# Binder substitutions against gluconate 5-dehydrogenase

The target is bacterial gluconate 5-dehydrogenase.

Target sequence: METHFFGPLQLSQAFAPVLARNGGGAILNILSVLSWISMPGVSTYCASKAAEWSLTNGLRNELRAQGTQVVGLHVGYMDTDMVRGVDAAKSAPEDVVRQAFAVLESGGYEVLADEISRQVRQGLSAEPAVYAGS

Starting binder, the first baseline: MRGSYVVNNPDGLLLLFRKPDFDPDDLDITVYDNDDGDIVIYVDDDGEDKKKKLKKILTKILSKIDEIDQVIIAFR

Predicted starting complex, target first:
């Protein structure tokens, strides 16, 4: 919780005035499909990413007037050490970054970096909702 | 390693990360670090080249670092 939520909160608060003096800027919060669903064994991480998603939504509203864009980036699994032992498809970092910059350049607010992220995002409105199933 | 975040640079692009660990010498960048794991990165402000530099830097960081929670970008 502390690293994934309070760190971004503290840093955003410290830099909001700097970004305002620059005529605005951008914040890219690295989130997850685990912002929206949970997995056995990593519930604390999932809770932290859900909290970071809520923070992202609040910052977007609060920083809009100063001209600062706030973007949430959702990924399933990246090819990194964190997913060692997880049997799932993994995103290449360069593809994730390319999509993130496309959204930053267009003035968007959300990056769905892989198929899992798109499917889970769509499933939030499904019946039964994706977070309620197994 | 201890440091302070953000040296005011009116001409530079500011990048900030929450990181567990990385070696800035691998990225050919100037880095300020603090004890909370934040990293401040300056990229030269020369127009369209800054977008290419930012993409290259972030791609290298993400390929080597698995727990970045946030990137803050200041345009000048």
């Amino acid at each position: 919780m502390e690293t994934h939520f309070f760190g971004p909160l503290q840093l955003s608060q410290a830099f909001a005035p700097v970004l305002a003096r620059n005529g605005g800027g951008a914040i890219l919060n690295i989130l997850s499909v685990l912002s929206w669903i949970s997995m056995p064994g990593v519930s604390t991480y999932c809770a932290s990413k859900a909290a970071e998603w809520s923070l992202t939504n609040g910052l977007r509203n609060e920083l809009r007037a100063q001209g600062t864009q706030v973007v949430g980036l959702h990924v399933g699994y990246m090819d990194t050490d964190m997913v060692r032992g997880v049997d799932a498809a993994k995103s290449a970092p360069e593809d994730v970054v390319r999509q993130a910059f496309a959204v930053l350049e267009s003035g968007g607010y959300e990056v769905l970096a892989d198929e899992i992220s798109r499917q889970v995002r769509q499933g939030l409105s499904a019946e039964p909702a994706v977070y309620a199933g197994s | 390693m201890r440091g302070s975040y953000v040296v005011n640079n009116p001409d530079g692009l500011l990048l900030l990360f929450r990181k567990p660990d990385f070696d800035p010498d691998d990225l050919d960048i100037t880095v300020y670090d603090n004890d909370d794991g934040d990293i401040v990165i300056y990229v030269d402000d020369d127009g369209e080249d800054k977008k290419k530099k930012l993409k290259k830097i972030l791609t290298k960081i993400l390929s080597k670092i698995d727990e970045i929670d946030q990137v803050i970008i200041a345009f000048r």

Every structure and binding effect described here is a computed prediction, not a measurement.

## Mutant 1

Q: What follows from changing the binder's glycine 12 to valine in helix 2 and leucine 62 to phenylalanine in helix 3?

A: Predicted affinity rises, and both substitutions enter the baseline. Leu62 touches only target Val97, whereas Phe62 also reaches Ile30, Leu73 and Val96. The larger ring plausibly fills this hydrophobic patch better. Position 12 has no lasting target contact, but valine could steady its helix, so neither substitution gets sole credit.

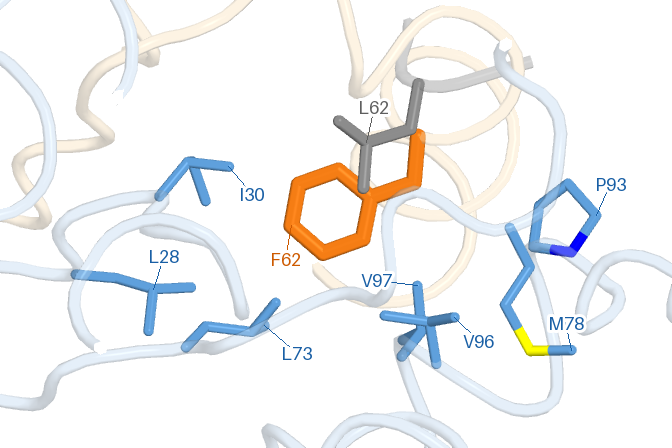
Leucine 62 to phenylalanine, with the old side chain gray, the new one orange, and target residues including Ile30, Val96 and Val97 blue. These views use one predicted model apiece and draw its polar contacts as dashes; only those that persist from model to model count as bonds in the text.

## Mutant 2

Q: What does aspartate 69 to asparagine do in a binder loop?

A: It is expected to help, and Asn69 is kept. Asp69 forms a salt bridge with target Lys49 but lies near the negative Glu52. The neutral amide loses both interactions, keeps hydrogen bonds to target His4 and the Ile30 backbone, and adds one to the Thr3 backbone. That bond and the relief from repulsion probably outweigh the lost bridge.

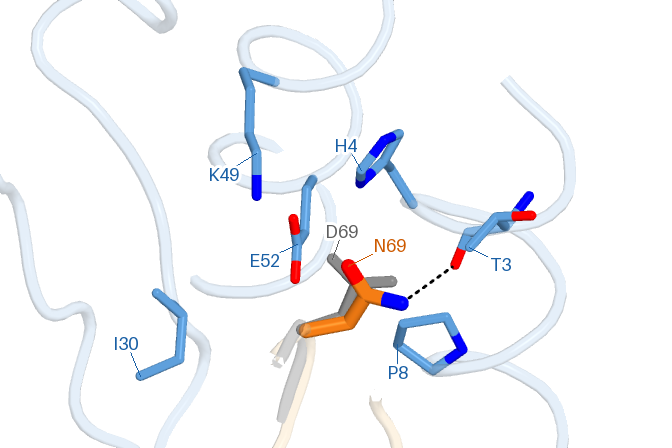
Aspartate 69 to asparagine, with target Thr3, His4, Lys49 and Glu52.

## Mutant 3

Q: How does the binder fare with aspartate 38 to asparagine in strand 2 and phenylalanine 75 to tyrosine in strand 3?

A: The predicted effect is positive, so both carry forward. Position 38 still rests against target Leu11, while position 75 keeps its contact with target Gly25 and its backbone hydrogen bond to Asn22. Helix 3 even loses some interactions, so the contacts do not explain the gain.

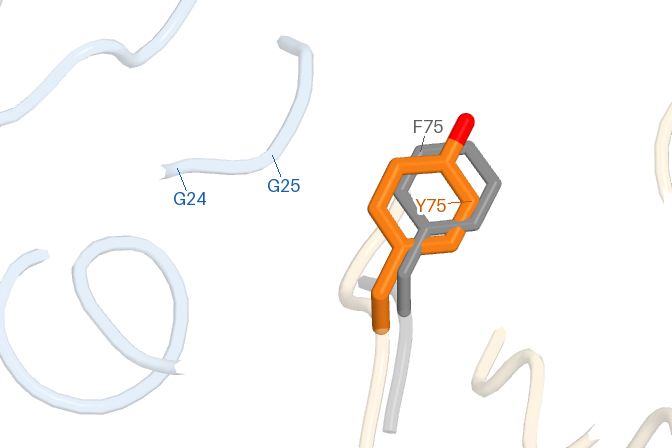
Phenylalanine 75 to tyrosine, beside target Gly24 and Gly25.

## Mutant 4

Q: What about proline 10 to leucine in helix 2, with leucine 54 to aspartate in helix 3?

A: Predicted affinity falls sharply, and the baseline stands. No reliable binding arrangement emerges. In the baseline, Pro10 meets target Phe15 and Val18, and Leu54 meets target Phe101. A charged aspartate probably suits that aromatic neighbor poorly, though Leu10 may contribute.

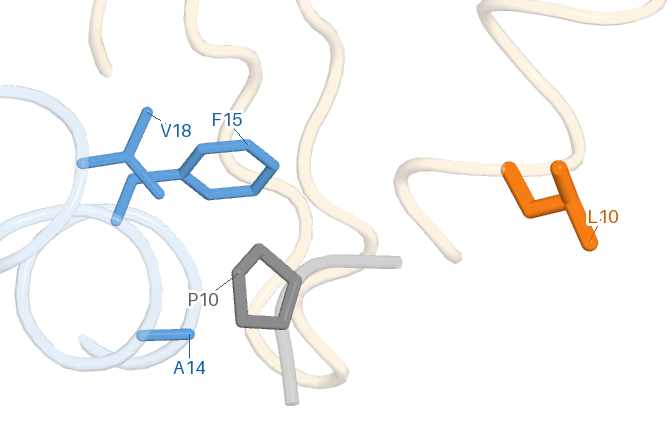
Proline 10 to leucine, overlaid on the earlier pose, with target Ala14, Phe15 and Val18.

## Mutant 5

Q: What comes of phenylalanine 62 to tryptophan in helix 3 and isoleucine 73 to valine in strand 3?

A: The pair is expected to hurt badly and is dropped. The binder can no longer be placed with confidence. Tryptophan may be too large for the space Phe62 fills among target Leu28, Ile30, Val96 and Val97. Valine also trims a side chain lying against target Ala26, so the cause is uncertain.

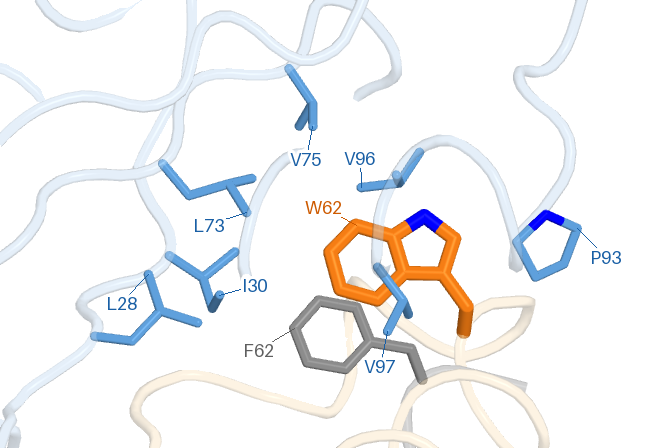
Phenylalanine 62 to tryptophan, among target Leu28, Ile30, Val96 and Val97.

## Mutant 6

Q: Strand 3 receives alanine 74 to glycine and tyrosine 75 to asparagine. What is the effect?

A: The predicted effect is negative, and neither is kept. Asn75 retains the backbone hydrogen bond to target Asn22 but loses the packing against Gly25. Ala74 grazes target Val18 and Leu19, and Gly74 only Leu19. Losing the ring and adding a flexible glycine may loosen the strand's end.

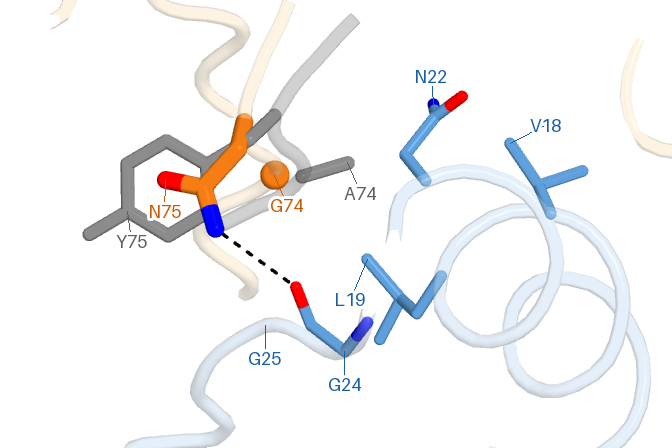
Tyrosine 75 to asparagine and alanine 74 to glycine, with target Val18, Leu19, Asn22 and Gly25.

## Mutant 7

Q: How do proline 10 to phenylalanine in helix 2 and lysine 51 to glutamine in helix 3 compare with the baseline?

A: Predicted affinity falls, leaving the baseline in place. Phe10 meets target Phe15 and Val18 as proline does, but binder Leu14 loses its hold on Phe15. Gln51 only skims target Phe101, which Lys51 rests against. Crowding by the new ring or looser packing at position 51 could be responsible.

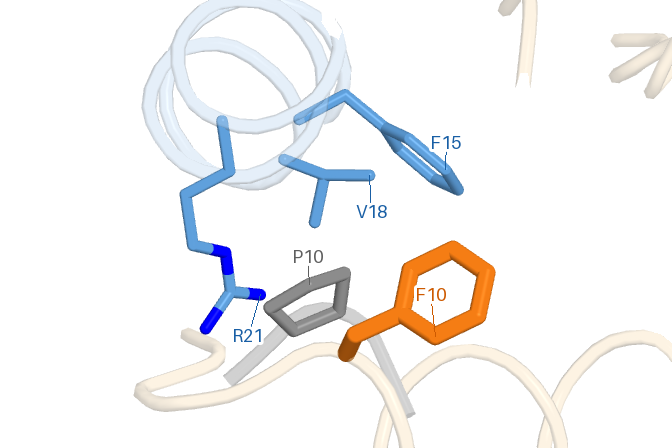
Proline 10 to phenylalanine, with the old binder overlaid on the new pose, near target Phe15, Val18 and Arg21.

## Mutant 8

Q: What happens with phenylalanine 17 to histidine in a loop and arginine 76 to histidine in strand 3?

A: Together they are expected to hurt, and both are discarded. His17 loses phenylalanine's contact with target Leu11, and binder Pro10 and Leu14 lose theirs with target Phe15. Position 76 brushes target Asn22 either way. The more polar ring at position 17 seems the likelier cause, although it is not tested alone.

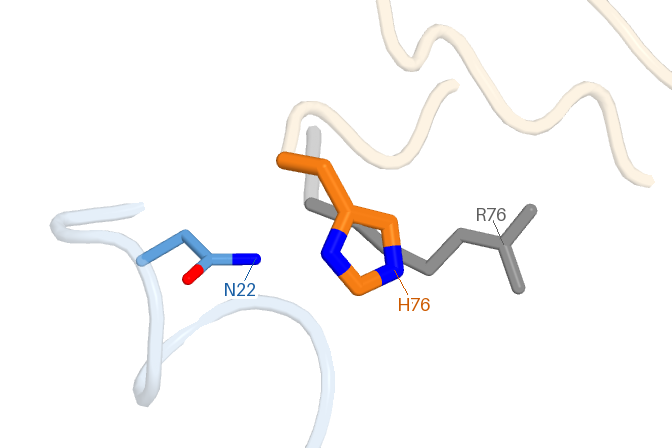
Arginine 76 to histidine, beside target Asn22.

## Mutant 9

Q: What does glutamine 70 to tryptophan do in strand 3?

A: The predicted effect is strongly negative, so Gln70 stays. Glutamine fits against target Pro8 and Ile27 and hydrogen-bonds to Ser12, Asn29 and the Pro8 backbone. With tryptophan, no dependable complex is modelled. Its bulky ring presumably cannot fit this site or reproduce the amide's bonds.

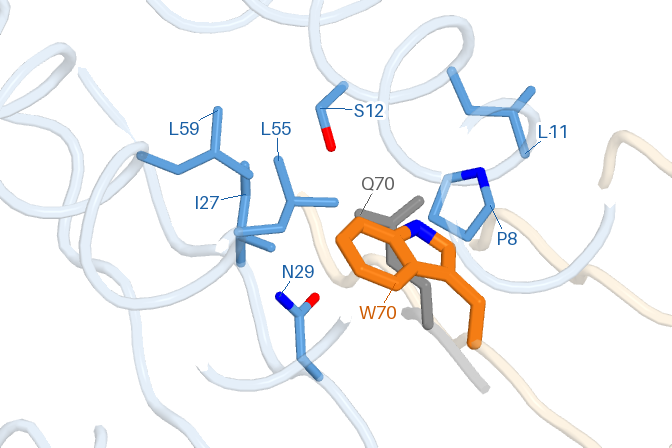
Glutamine 70 to tryptophan, with target Pro8, Ser12, Ile27 and Asn29.

## Mutant 10

Q: What results from leucine 13 to isoleucine in helix 2 and leucine 54 to proline in helix 3?

A: Predicted affinity falls steeply, and neither carries forward. The binder's placement becomes uncertain. In the baseline, Leu13 only grazes target Gln10, Leu11 and Ala14, while Leu54 lies against target Phe101. Proline lacks a backbone amide hydrogen and may disrupt helix 3, making it the stronger suspect.

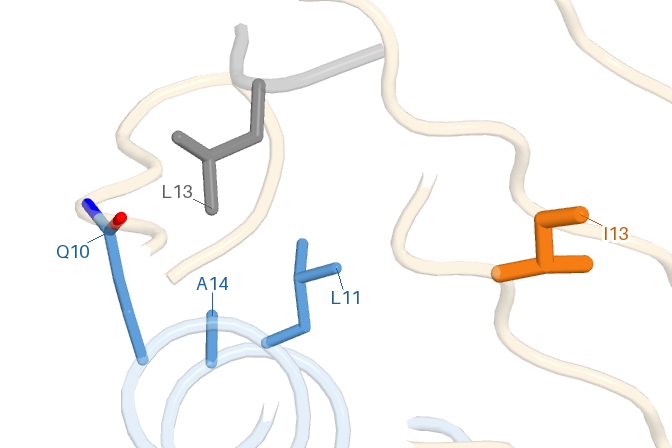
Leucine 13 to isoleucine, overlaid on the earlier pose, with target Gln10, Leu11 and Ala14.

## Mutant 11

Q: What about aspartate 45 to lysine in a loop, with threonine 59 to isoleucine in helix 3?

A: Predicted affinity rises, and this mutant becomes the baseline. Ile59 keeps threonine's contact with target Glu94 and adds Val97, plausibly extending the helix's hydrophobic face. Lys45 lightly meets target Asn22, whereas Asp45 has no steady partner, and binder Tyr42 gains contact with target Val18. Either substitution could contribute.

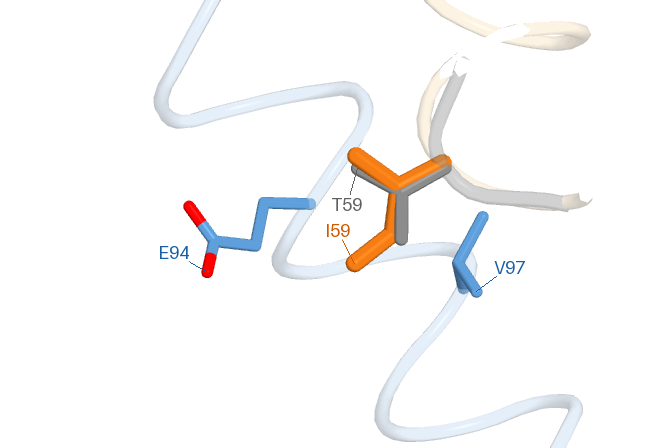
Threonine 59 to isoleucine, with target Glu94 and Val97.

## Mutant 12

Q: How does the binder respond to proline 10 to aspartate in helix 2 and valine 71 to isoleucine in strand 3?

A: The pair is expected to hurt greatly and is not kept. Asp10 loses proline's contacts with target Ala14, Phe15 and Val18. Ile71 preserves the backbone hydrogen bond to target Leu28 and adds packing there, but the binder shifts position. Lost hydrophobic contact and extra bulk on the strand may both matter.

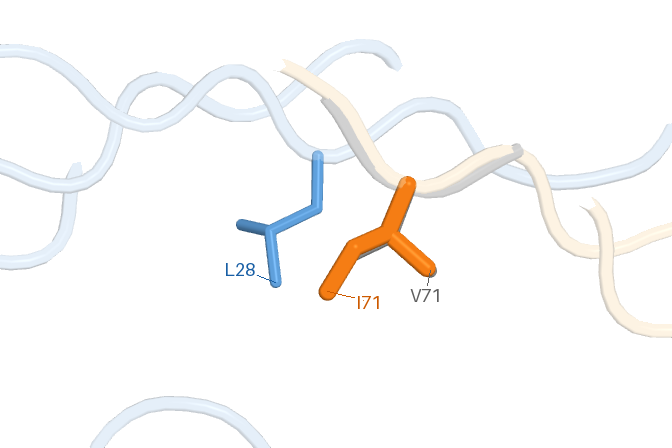
Valine 71 to isoleucine, beside target Leu28.

## Mutant 13

Q: Helix 3 receives lysine 51 to glutamate and serine 63 to glutamate. What follows?

A: Predicted affinity is about unchanged, and the baseline remains. Lys51 skims target Phe101 and Glu105, whereas Glu51 puts a like charge near Glu105. Glu63 makes fuller contact with target Pro93 than serine does. The effects may cancel, or both may be minor.

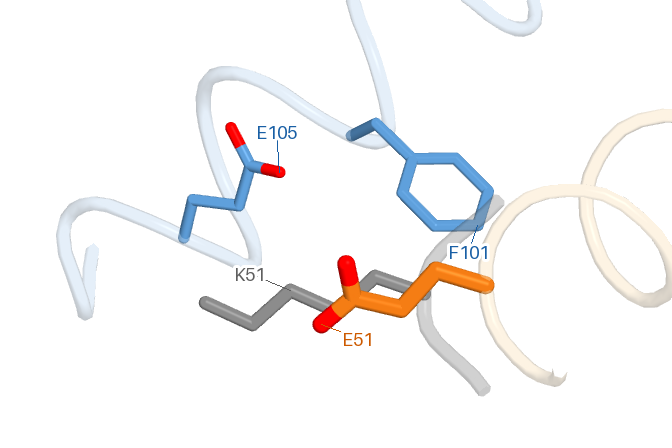
Lysine 51 to glutamate, with target Phe101 and Glu105.

## Mutant 14

Q: What is the effect of valine 7 to tyrosine in a loop and lysine 55 to isoleucine in helix 3?

A: A large negative effect is predicted, and both are dropped. Tyr7 brushes target Ala14, whereas valine has no lasting contact, and position 55 still meets target Phe101. Elsewhere, binder Pro10 and Leu14 lose target Phe15, and binder Tyr42 loses target Val18. Disturbance of that patch may explain the decline.

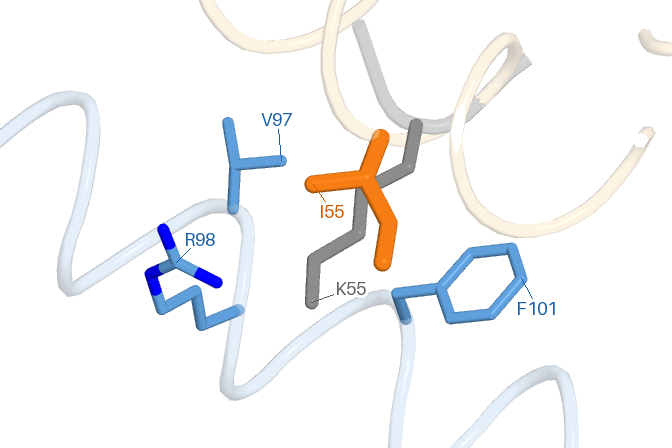
Lysine 55 to isoleucine, with target Val97, Arg98 and Phe101.

## Mutant 15

Q: What does proline 10 to aspartate do alone in helix 2?

A: Predicted affinity falls, so Pro10 stays. The contacts with target Ala14, Phe15 and Val18 again disappear, suggesting that a carboxylate suits this nonpolar surface poorly. The decline is smaller than in mutant 12, implying that Ile71 adds harm there.

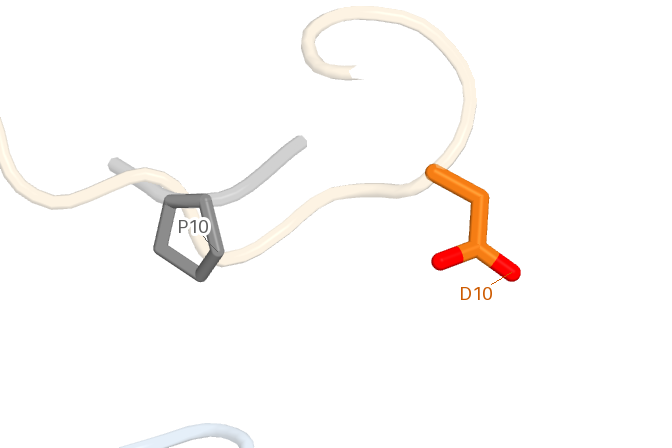
Proline 10 to aspartate, with the old binder overlaid on the new pose and no target residue near enough to draw.

## Mutant 16

Q: What comes of valine 40 to phenylalanine in strand 2 and isoleucine 73 to phenylalanine in strand 3?

A: The predicted effect is negative, and the baseline holds. The rings find no new partners: position 40 still touches target Phe15, and position 73 keeps its packing and backbone bond with target Ala26. Binder Tyr42 loses target Val18, but other contacts appear, so the reason is unclear.

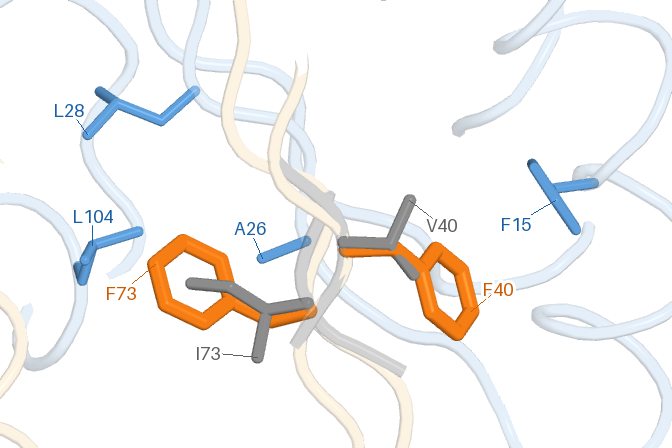
Isoleucine 73 to phenylalanine and valine 40 to phenylalanine, with target Phe15, Ala26, Leu28 and Leu104.

## Mutant 17

Q: How do threonine 30 to glutamate in strand 1 and alanine 74 to valine in strand 3 fare?

A: The predicted effect is roughly neutral, and neither is adopted. Binder position 30 has no steady target contact either way. Val74 sits against target Val18, Leu19 and Asn22 more fully than alanine does. However, binder Tyr42 loses target Val18 and binder Tyr75 loses its bond to target Asn22, perhaps offsetting the gain.

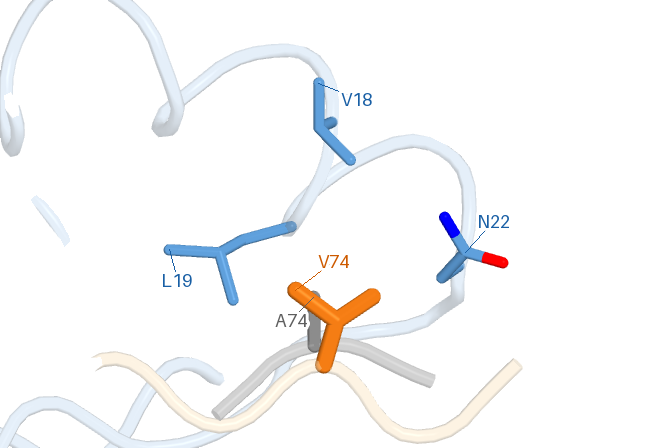
Alanine 74 to valine, with target Val18, Leu19 and Asn22.

## Mutant 18

Q: What happens with leucine 54 to glutamate and isoleucine 59 to leucine, both in helix 3?

A: They are expected to hurt severely, and the baseline is retained. No trustworthy bound arrangement is found. Glutamate replaces a hydrophobic partner of target Phe101 with a charge, probably the larger disruption. Leucine may also alter the fit that Ile59 has against target Glu94 and Val97.

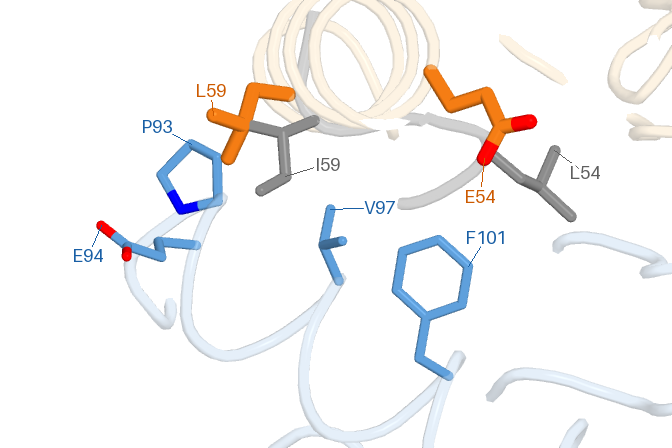
Isoleucine 59 to leucine and leucine 54 to glutamate, with target Pro93, Glu94, Val97 and Phe101.

## The resulting design

Mutant 11 is the best overall, with a confidently modelled interface and a large predicted improvement over the start. It carries Val12, Asn38, Lys45, Ile59, Phe62, Asn69 and Tyr75.

Final sequence: MRGSYVVNNPDVLLLLFRKPDFDPDDLDITVYDNDDGNIVIYVDKDGEDKKKKLKKILIKIFSKIDEINQVIIAYR

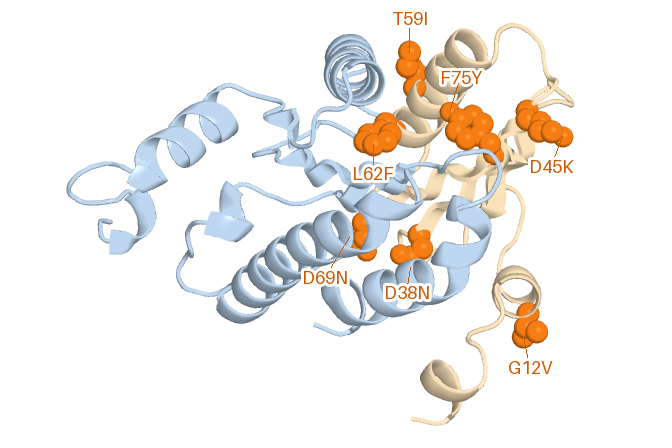
The whole final complex, with the target pale blue, the binder pale orange and side chains that differ from the start as orange spheres.

## What this target wants from a binder

The predictions favor a binder whose backbone at positions 69, 71 and 73 pairs with target Ile30, Leu28 and Ala26. Along this stretch they prefer neutral asparagine over aspartate at 69, and hydrogen-bonding glutamine over tryptophan at 70. Paired substitutions also point toward valine at 71, isoleucine at 73 and an aromatic ring at 75.

They also favor nonpolar cover for two target patches. Binder Leu54, Leu58, Ile59 and Phe62 cover target Ile30, Val96, Val97 and Phe101. Binder Pro10, Leu14, Phe17, Val40, Tyr42 and Ile72 cover target Leu11, Phe15, Val18 and their neighbors.

The clearest predicted liabilities are tryptophan at binder position 70 and aspartate at 10, each tested alone. On the less certain evidence of paired substitutions, the predictions also favor avoiding an acidic residue or proline at 54, tryptophan at 62, and extra bulk at 40, 71 or 73.